# Designing a nanobody against a Thermococcus DUF5655 domain-containing protein

Target sequence: MNNTNTPKYGASGYRYLRPLAEEIILKKLERVSTARNSISPFFRENYRTKHLEFVIPFKALTSMEKHVLKEAGYPERLVRGDENAGLAKAFVIDVRAVEATSPELAEAILSAYRRM

Starting nanobody, numbered sequentially along the chain: QVQLVESGGGLVQAGGSLRLSCAASGFTFSSGVMAWYRQAPGKEREWVAAIFLGDGRTRYADSVKGRFTISRDNAKNTVYLQMNSLKPEDTAVYYCNVLIRLGSFRFQRYWGQGTQVTVSA

Predicted starting complex, target first:
């Protein structure tokens, strides 16, 4: 069982962490990569929703950064970094969900994606 | 140096209107997104409206759709929030915000100081 009581992003109990979490996300955009076998942040399309997702592997984060993202309510998933990699934990940021609470962050993520 | 200065807040009766302004300086008003947020006492900050400076698209939170209009005047580097049919629930400090592109993957956020809006019954 995981920490099922961690709120989703935008929850009132963790909103003082949202600015810090967003700064972390912006910092990780600077490190985004298309390289195979990379543990860097990357973009993918969710096959069910067709939404763009920004994926931040745990290996791309310090312990403090993981804590902030988790407590701010960002969802964690097991993901595959490339076709030959095993599954590893990552934060998965659905850009459409971000648009609902921070349109400027969503646009920054989209703008970075378009520049790749 | 980027600066955002809000104005136009005040006390108004329910059903009334106010127009907020966010005067921006220190950056080129050609791309990026400017947004209005609000924070009522004891509540989390929430996004209200946004305007995309590149093409003028607008977005609104569901709670304000049809009542609030965001617009801009590029000659004055100013974004406006026209608030009509105001309700007591709209009482909050209103903040403007911009996220500026500094590079292909680098961005910097700026906030204004806020302006108080109080809607009385």
């Amino acid at each position: 069982m995981n920490n099922t009581n961690t709120p989703k992003y935008g929850a009132s109990g963790y909103r003082y962490l949202r600015p810090l979490a967003e700064e972390i996300i912006l910092k990780k955009l600077e490190r985004v990569s298309t390289a195979r076998n990379s543990i860097s942040p990357f973009f993918r399309e969710n096959y069910r929703t067709k939404h763009l997702e920004f994926v931040i592997p745990f290996k791309a984060l310090t312990s403090m950064e993981k804590h902030v993202l988790k407590e701010a309510g960002y969802p964690e998933r097991l993901v595959r970094g490339d076709e030959n990699a095993g599954l590893a934990k990552a934060f998965v940021i659905d850009v459409r969900a971000v648009e609902a609470t921070s349109p400027e962050l969503a646009e920054a993520i989209l703008s970075a994606y378009r520049r790749m | 140096q980027v600066q955002l200065v809000e104005s136009g807040g005040g006390l108004v009766q329910a059903g009334g209107s106010l127009r907020l302004s966010c005067a921006a300086s220190g950056f080129t008003f050609s791309s990026g997104v400017m947004a209005w947020y609000r924070q009522a006492p004891g509540k989390e900050r929430e996004w209200v409206a946004a305007i995309f400076l590149g093409d003028g698209r607008t977005r609104y939170a569901d709670s304000v759709k049809g009542r609030f209009t965001i617009s801009r005047d590029n000659a004055k580097n100013t974004v406006y929030l026209q608030m009509n049919s105001l309700k007591p629930e709209d009482t909050a400090v209103y903040y403007c915000n911009v996220l500026i592109r500094l590079g292909s993957f680098r961005f910097q956020r700026y906030w204004g100081q806020g302006t108080q809006v109080t809607v009385s019954a």

All structures and binding effects here are computed, not measured.

## Variant 1

What verdict would you give R59->G, R101->K and F107->L for binding the target?

Result: Strongly unfavourable; predicted binding plunges. In the parent (the best design so far), R59 forms a salt bridge with target E99, R101 hydrogen-bonds to target S111, and F107 rests on target L26, L29 and A108. The variant cannot be placed reliably, and no single change can be blamed.

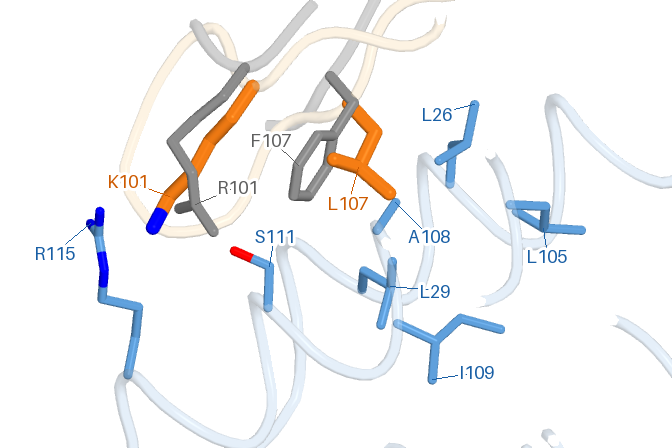
F107->L and R101->K overlaid on the parent's pose, with old side chains gray, new ones orange and target residues, including L26, L29 and S111, blue. In every panel, a dashed line is a polar contact in that particular model; the text goes by what most predictions agree on, which may be fewer bonds.

## Variant 2

Would you expect V33->I and S104->P to help this nanobody engage the target?

Result: Yes, they should help, and this becomes the parent. In CDR1, I33 keeps valine's contacts with target E104 and E107. In CDR3, P104 settles against target R115, which serine only grazed, and may stiffen the loop. Nanobody R45 and N97 also gain polar bonds to target E22 and E104, respectively, so the credit is hard to assign.

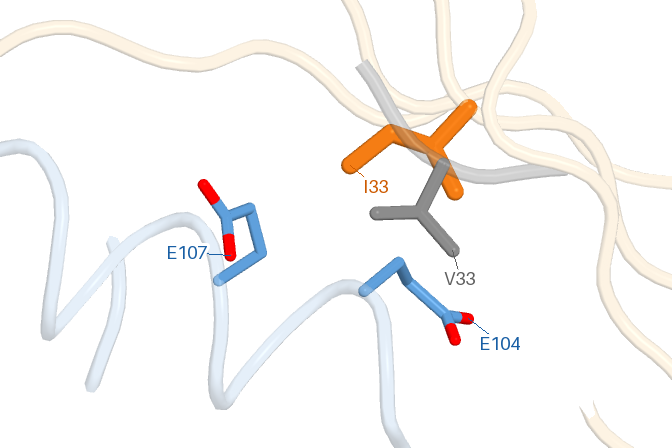
V33->I beside target E104 and E107.

## Variant 3

Does binding get worse or better with N97->D?

Result: Better, most likely, and D97 is carried forward. The contacts do not explain why: this CDR3 position trades a hydrogen bond to target E104 for a nearby like charge. Nanobody F107 regains a contact with target L26 lost in the previous step, but R45 loses its salt bridge.

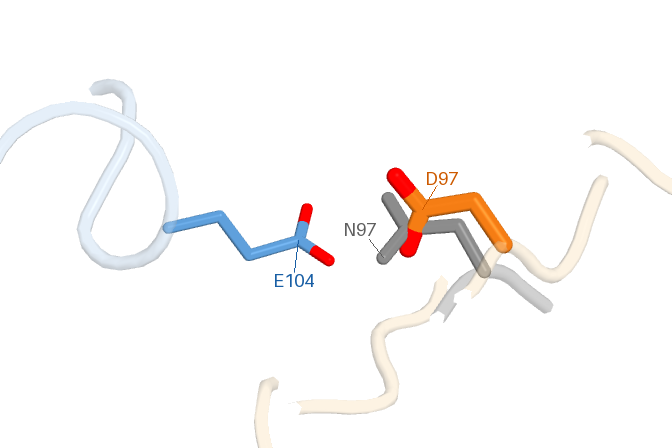
N97->D beside target E104.

## Variant 4

What is your verdict on R101->S?

Result: Very unfavourable; computed binding drops steeply, with no dependable placement. In CDR3, arginine hydrogen-bonds to target S111 and lies against target R115 despite their shared charge. Serine removes that repulsion but is probably too short to bridge the gap.

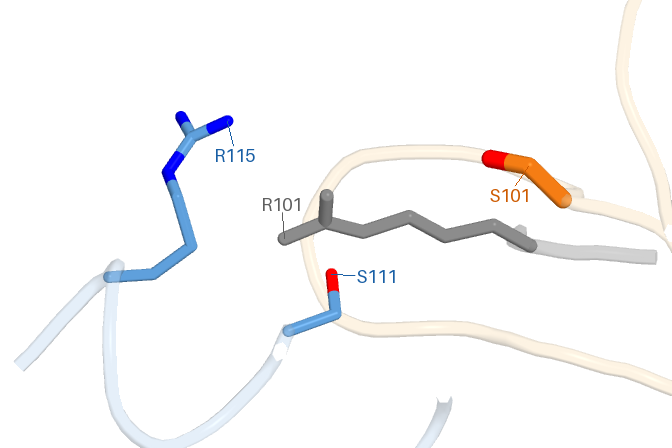
R101->S overlaid on the parent's pose, near target S111 and R115.

## Variant 5

Would you expect D97->Q and R106->G to help engagement?

Result: No, they should hinder it severely, and the binding geometry becomes uncertain. Glutamine removes the charge near target E104, while glycine removes the side chain touching target E30 and may loosen CDR3. Either could be responsible.

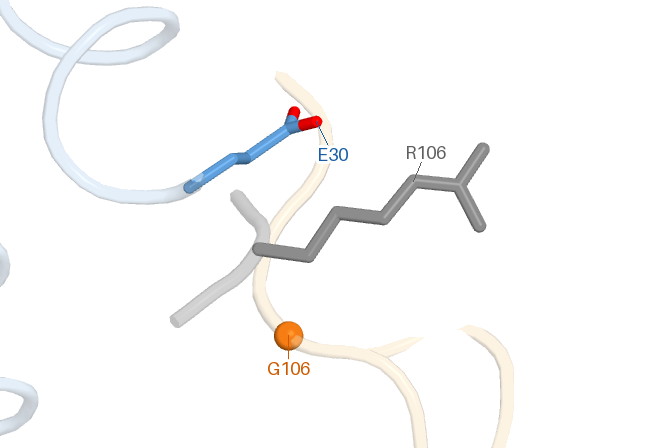
R106->G overlaid on the parent's pose, near target E30.

## Variant 6

Can you tell whether binding worsens or improves with V98->I, R101->Y and F105->L?

Result: Much worse, most likely; no trustworthy complex emerges. Among these CDR3 residues, V98 only brushes target E104, but R101 bonds to target S111 and F105 nestles among target V32, A112, R115 and M116. Leucine may fill that patch poorly, though the changes cannot be separated.

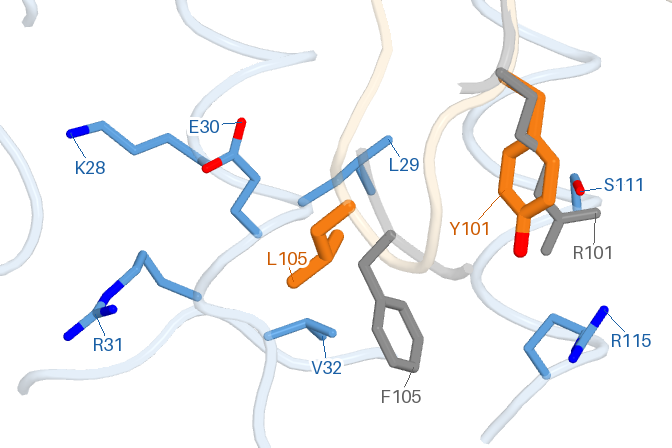
F105->L and R101->Y overlaid on the parent's pose, near target V32, S111 and R115.

## Variant 7

How would you judge F52->L and F105->M?

Result: Strongly unfavourable; modelled binding collapses, leaving the placement unresolved. The parent sets CDR2's F52 against target E107 and F105 against the patch around target V32. Both replacements are hydrophobic, which suggests that ring shape matters at one or both sites.

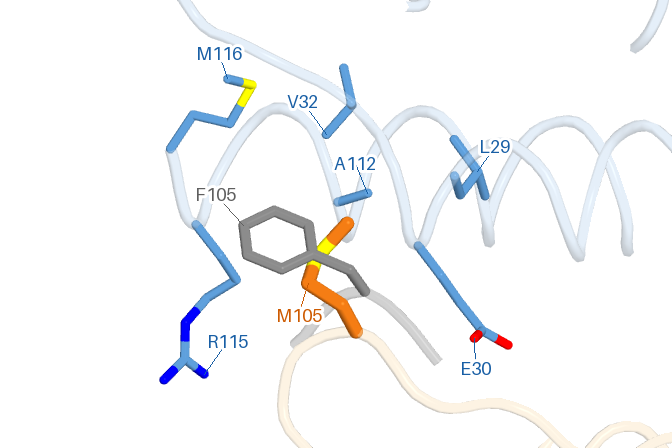
F105->M overlaid on the parent's pose, near target V32, A112, R115 and M116.

## Variant 8

Would you expect R106->K to help engagement?

Result: No, predicted engagement seems about the same, and the parent stays. Lysine touches target E30 as arginine does, so another long, positive side chain apparently suits this acidic neighbour. Framework R45 loses contact with target P19 at no evident cost.

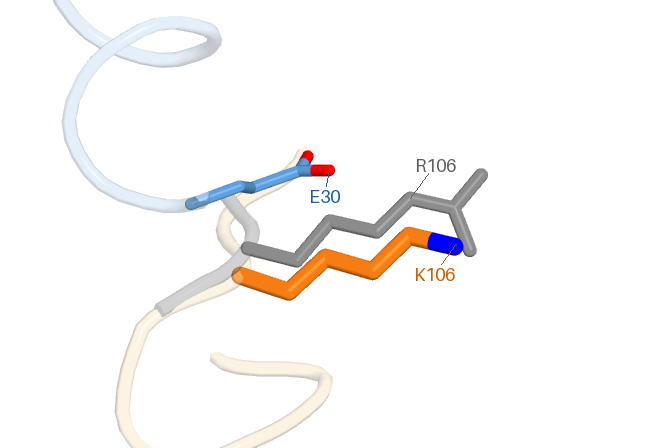
R106->K beside target E30.

## Variant 9

Is binding worse or better with D97->F, F105->Y and F107->V?

Result: Far worse, most likely, and the nanobody docks differently. F97 meets target Y16 and L17, Y105 has no lasting partner, and V107 lies against target M64 and H67, away from the L26 patch. Altering both CDR3 phenylalanines may remove the original anchors, though F97 could also contribute.

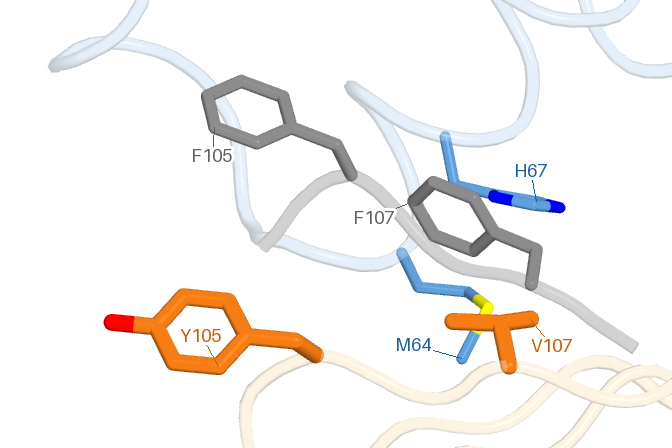
F107->V and F105->Y near target M64 and H67, with the parent overlaid on the variant.

## Variant 10

What verdict would you give F105->T, R106->G and F107->I?

Result: Very unfavourable; predicted binding falls sharply, with no convincing arrangement. This CDR3 stretch normally covers target L26, L29, E30, V32 and their neighbours. Shrinking all three side chains probably leaves much of that surface uncovered.

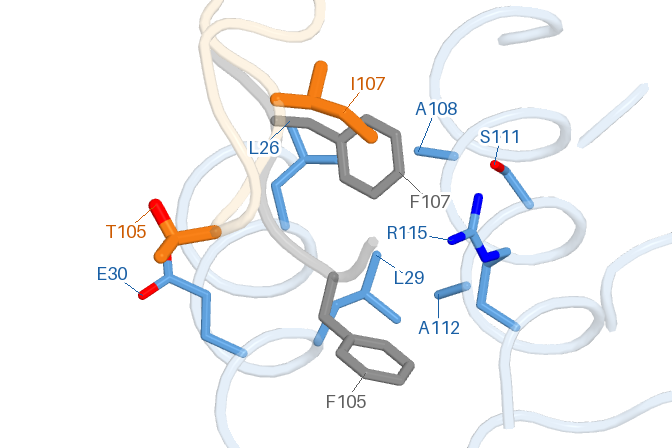
F107->I and F105->T overlaid on the parent's pose, near target L26, L29 and A112.

## Variant 11

Should R59->K, P104->I and F105->K help the nanobody engage?

Result: No, they should hinder it greatly, and its position becomes unclear. R59 now only skims target P103, whereas P104 and F105 both lean on target R115. K105 would bring positive charge to a largely hydrophobic patch beside that arginine, a plausible but unisolated cause.

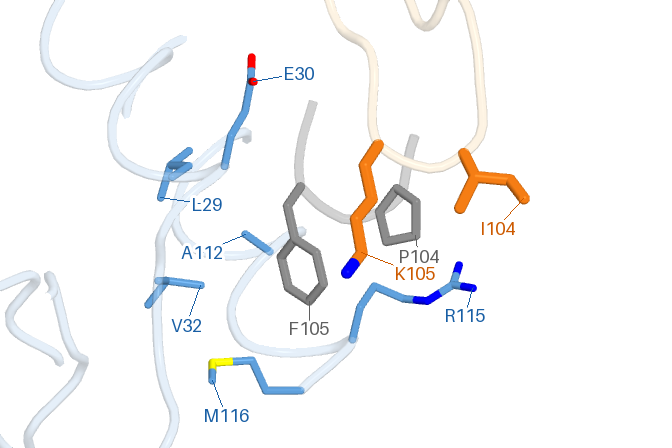
F105->K and P104->I overlaid on the parent's pose, near target V32, R115 and M116.

## Variant 12

Does binding get worse or better with T58->I, R101->Q and Q108->R?

Result: Better, most likely, and all three are carried forward. Q101 keeps the hydrogen bond to target S111 without placing a positive charge beside target R115. Nanobody positions 58 and 108 have no persistent target contact before or after, but CDR2's R57 gains a salt bridge to target E107. Charge relief and the new bridge may both contribute.

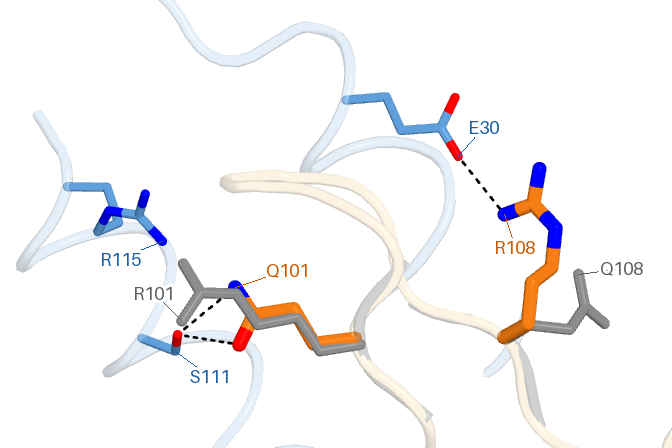
R101->Q and Q108->R with target E30, S111 and R115.

## Variant 13

What is your verdict on R59->Y?

Result: Strongly unfavourable; computed binding plummets and no credible complex forms. In this parent, CDR2's R59 makes no sustained contact with the target, so the contacts leave the loss unexplained.

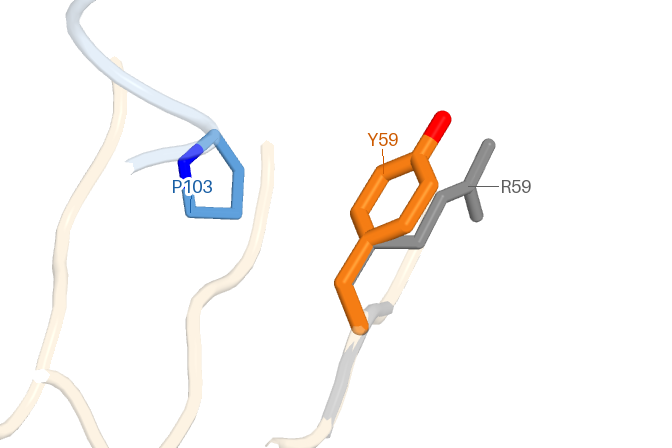
R59->Y overlaid on the parent's pose, near target P103.

## Variant 14

Would you expect P104->R to help engagement?

Result: No, it should hinder it badly. Proline rests against target R115, whereas arginine finds no stable partner and the nanobody binds in another orientation. Charge repulsion or extra bulk could be the cause, since the small, neutral serine was tolerated here.

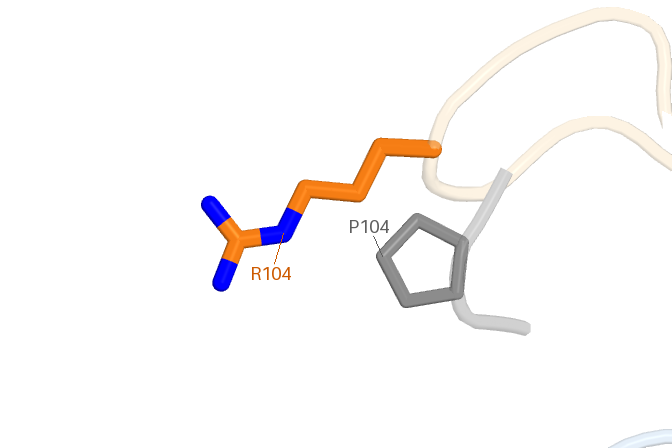
P104->R with the parent overlaid on the variant and no target residue close enough to draw.

## Variant 15

Can you tell whether binding worsens or improves with F52->L and R106->W?

Result: Much worse, most likely, although L52 still touches target E107 and W106 still touches target E30. Nanobody L99 loses a backbone hydrogen bond to target E104, and R57 sits near the like-charged target R114. These shifts may outweigh a regained salt bridge between nanobody R59 and target E99.

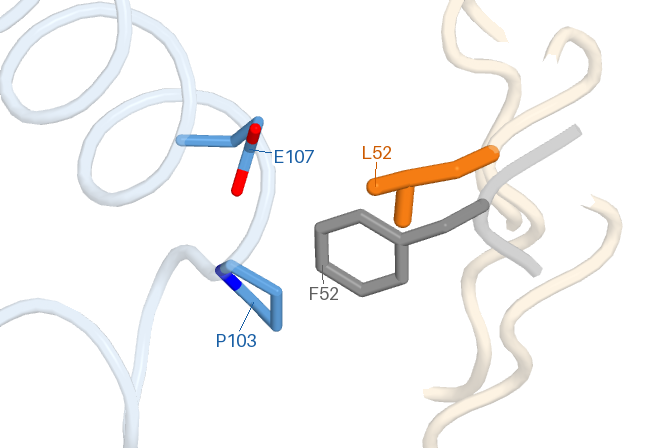
F52->L beside target P103 and E107.

## Variant 16

How would you judge A50->Q and R106->L?

Result: Very unfavourable; predicted binding drops steeply, without a reliable placement. CDR2's A50 has no regular target partner, but glutamine might crowd the area near target P103. Leucine meanwhile removes the positive charge beside target E30.

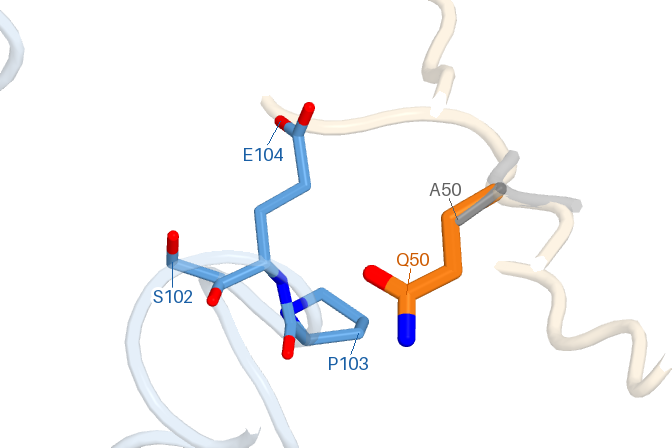
A50->Q overlaid on the parent's pose, near target S102, P103 and E104.

## Variant 17

Should I33->P and F107->L help the nanobody engage?

Result: No, they should hinder it severely. P33 keeps target E104 but loses E107, while L107 keeps target L26 and A108 but loses L29. The nanobody shifts, and the hydrogen bonds from its L99 and Q101 disappear. The smaller side chains may no longer hold it in register.

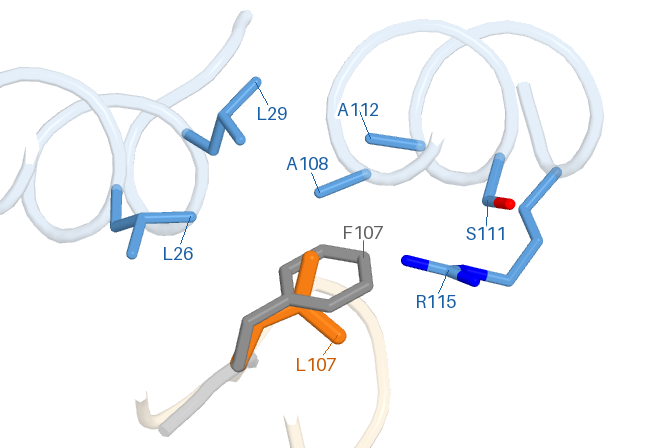
F107->L beside target L26, L29 and A108.

## Variant 18

Is binding worse or better with A50->F, R57->N and F105->R?

Result: Far worse, most likely, with no well-defined complex. F50 adds bulk to CDR2, N57 cannot form the salt bridge to target E107, and R105 brings a like charge toward target R115. Any of these could matter.

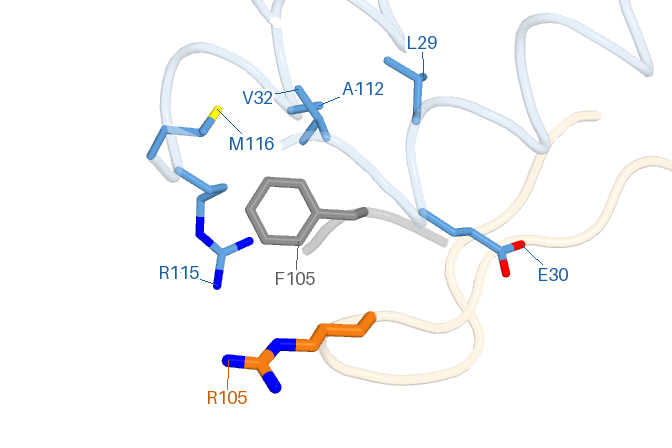
F105->R overlaid on the parent's pose, near target V32, R115 and M116.

## Variant 19

What verdict would you give Q101->T, F107->Y and R109->V?

Result: Strongly unfavourable; modelled binding falls sharply and the docking is uncertain. Threonine may not reach target S111, and tyrosine adds a hydroxyl by target L26 and L29. Valine cannot replace the salt bridges from CDR3's R109 to target E22 and E104. Their separate effects are unknown.

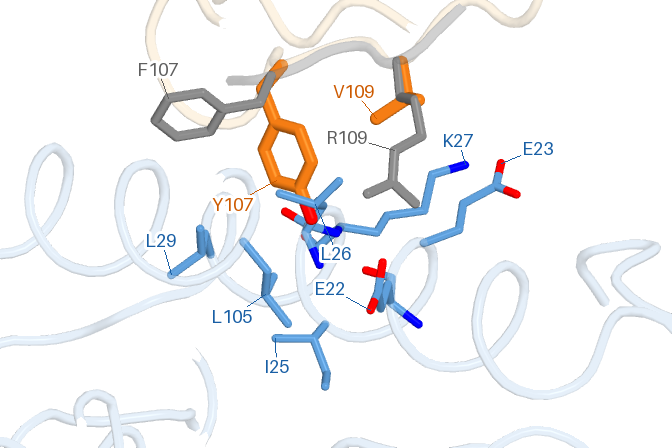
F107->Y and R109->V overlaid on the parent's pose, near target E22, L26 and L29.

## What the predictions favour

Variant 12 is the best overall and is predicted to bind far better than the start, with a confidently modelled interface. It carries V33->I, T58->I, N97->D, R101->Q, S104->P and Q108->R.

Final sequence: QVQLVESGGGLVQAGGSLRLSCAASGFTFSSGIMAWYRQAPGKEREWVAAIFLGDGRIRYADSVKGRFTISRDNAKNTVYLQMNSLKPEDTAVYYCDVLIQLGPFRFRRYWGQGTQVTVSA

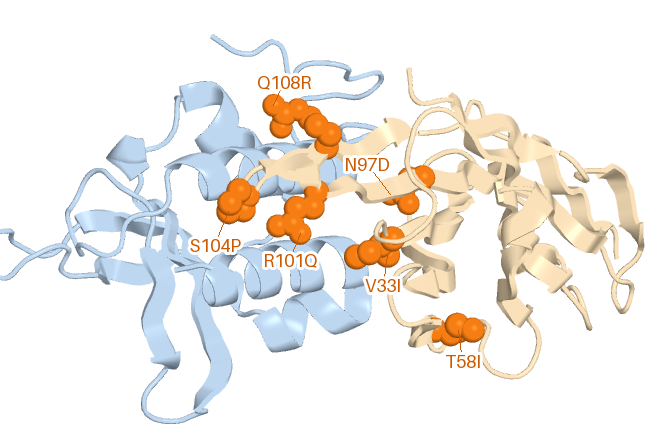
The final complex, with the target pale blue, the nanobody pale orange and side chains that differ from the start as orange spheres.

The predictions favour a CDR3 that covers the target's helical face with hydrophobic side chains: F105 against target V32, A112, R115 and M116, F107 against target L26, L29 and A108, and L99 against target L26 and E104. Every variant replacing either phenylalanine fares much worse, though always alongside other changes.

The target's acidic residues suit long, positive partners: R109 for target E22 and E104, R57 for target E107, and arginine or lysine at 106 for target E30. Nanobody I33 and F52 add packing around target E107, while framework Y37 hydrogen-bonds to target E104. D97 is favoured over asparagine despite its charge.

Near target S111 and R115, the best design uses a long, neutral hydrogen-bonder at nanobody position 101 and a compact proline at 104. The clearest changes to avoid, each predicted to be very costly alone, are serine at 101, arginine at 104 and tyrosine at 59.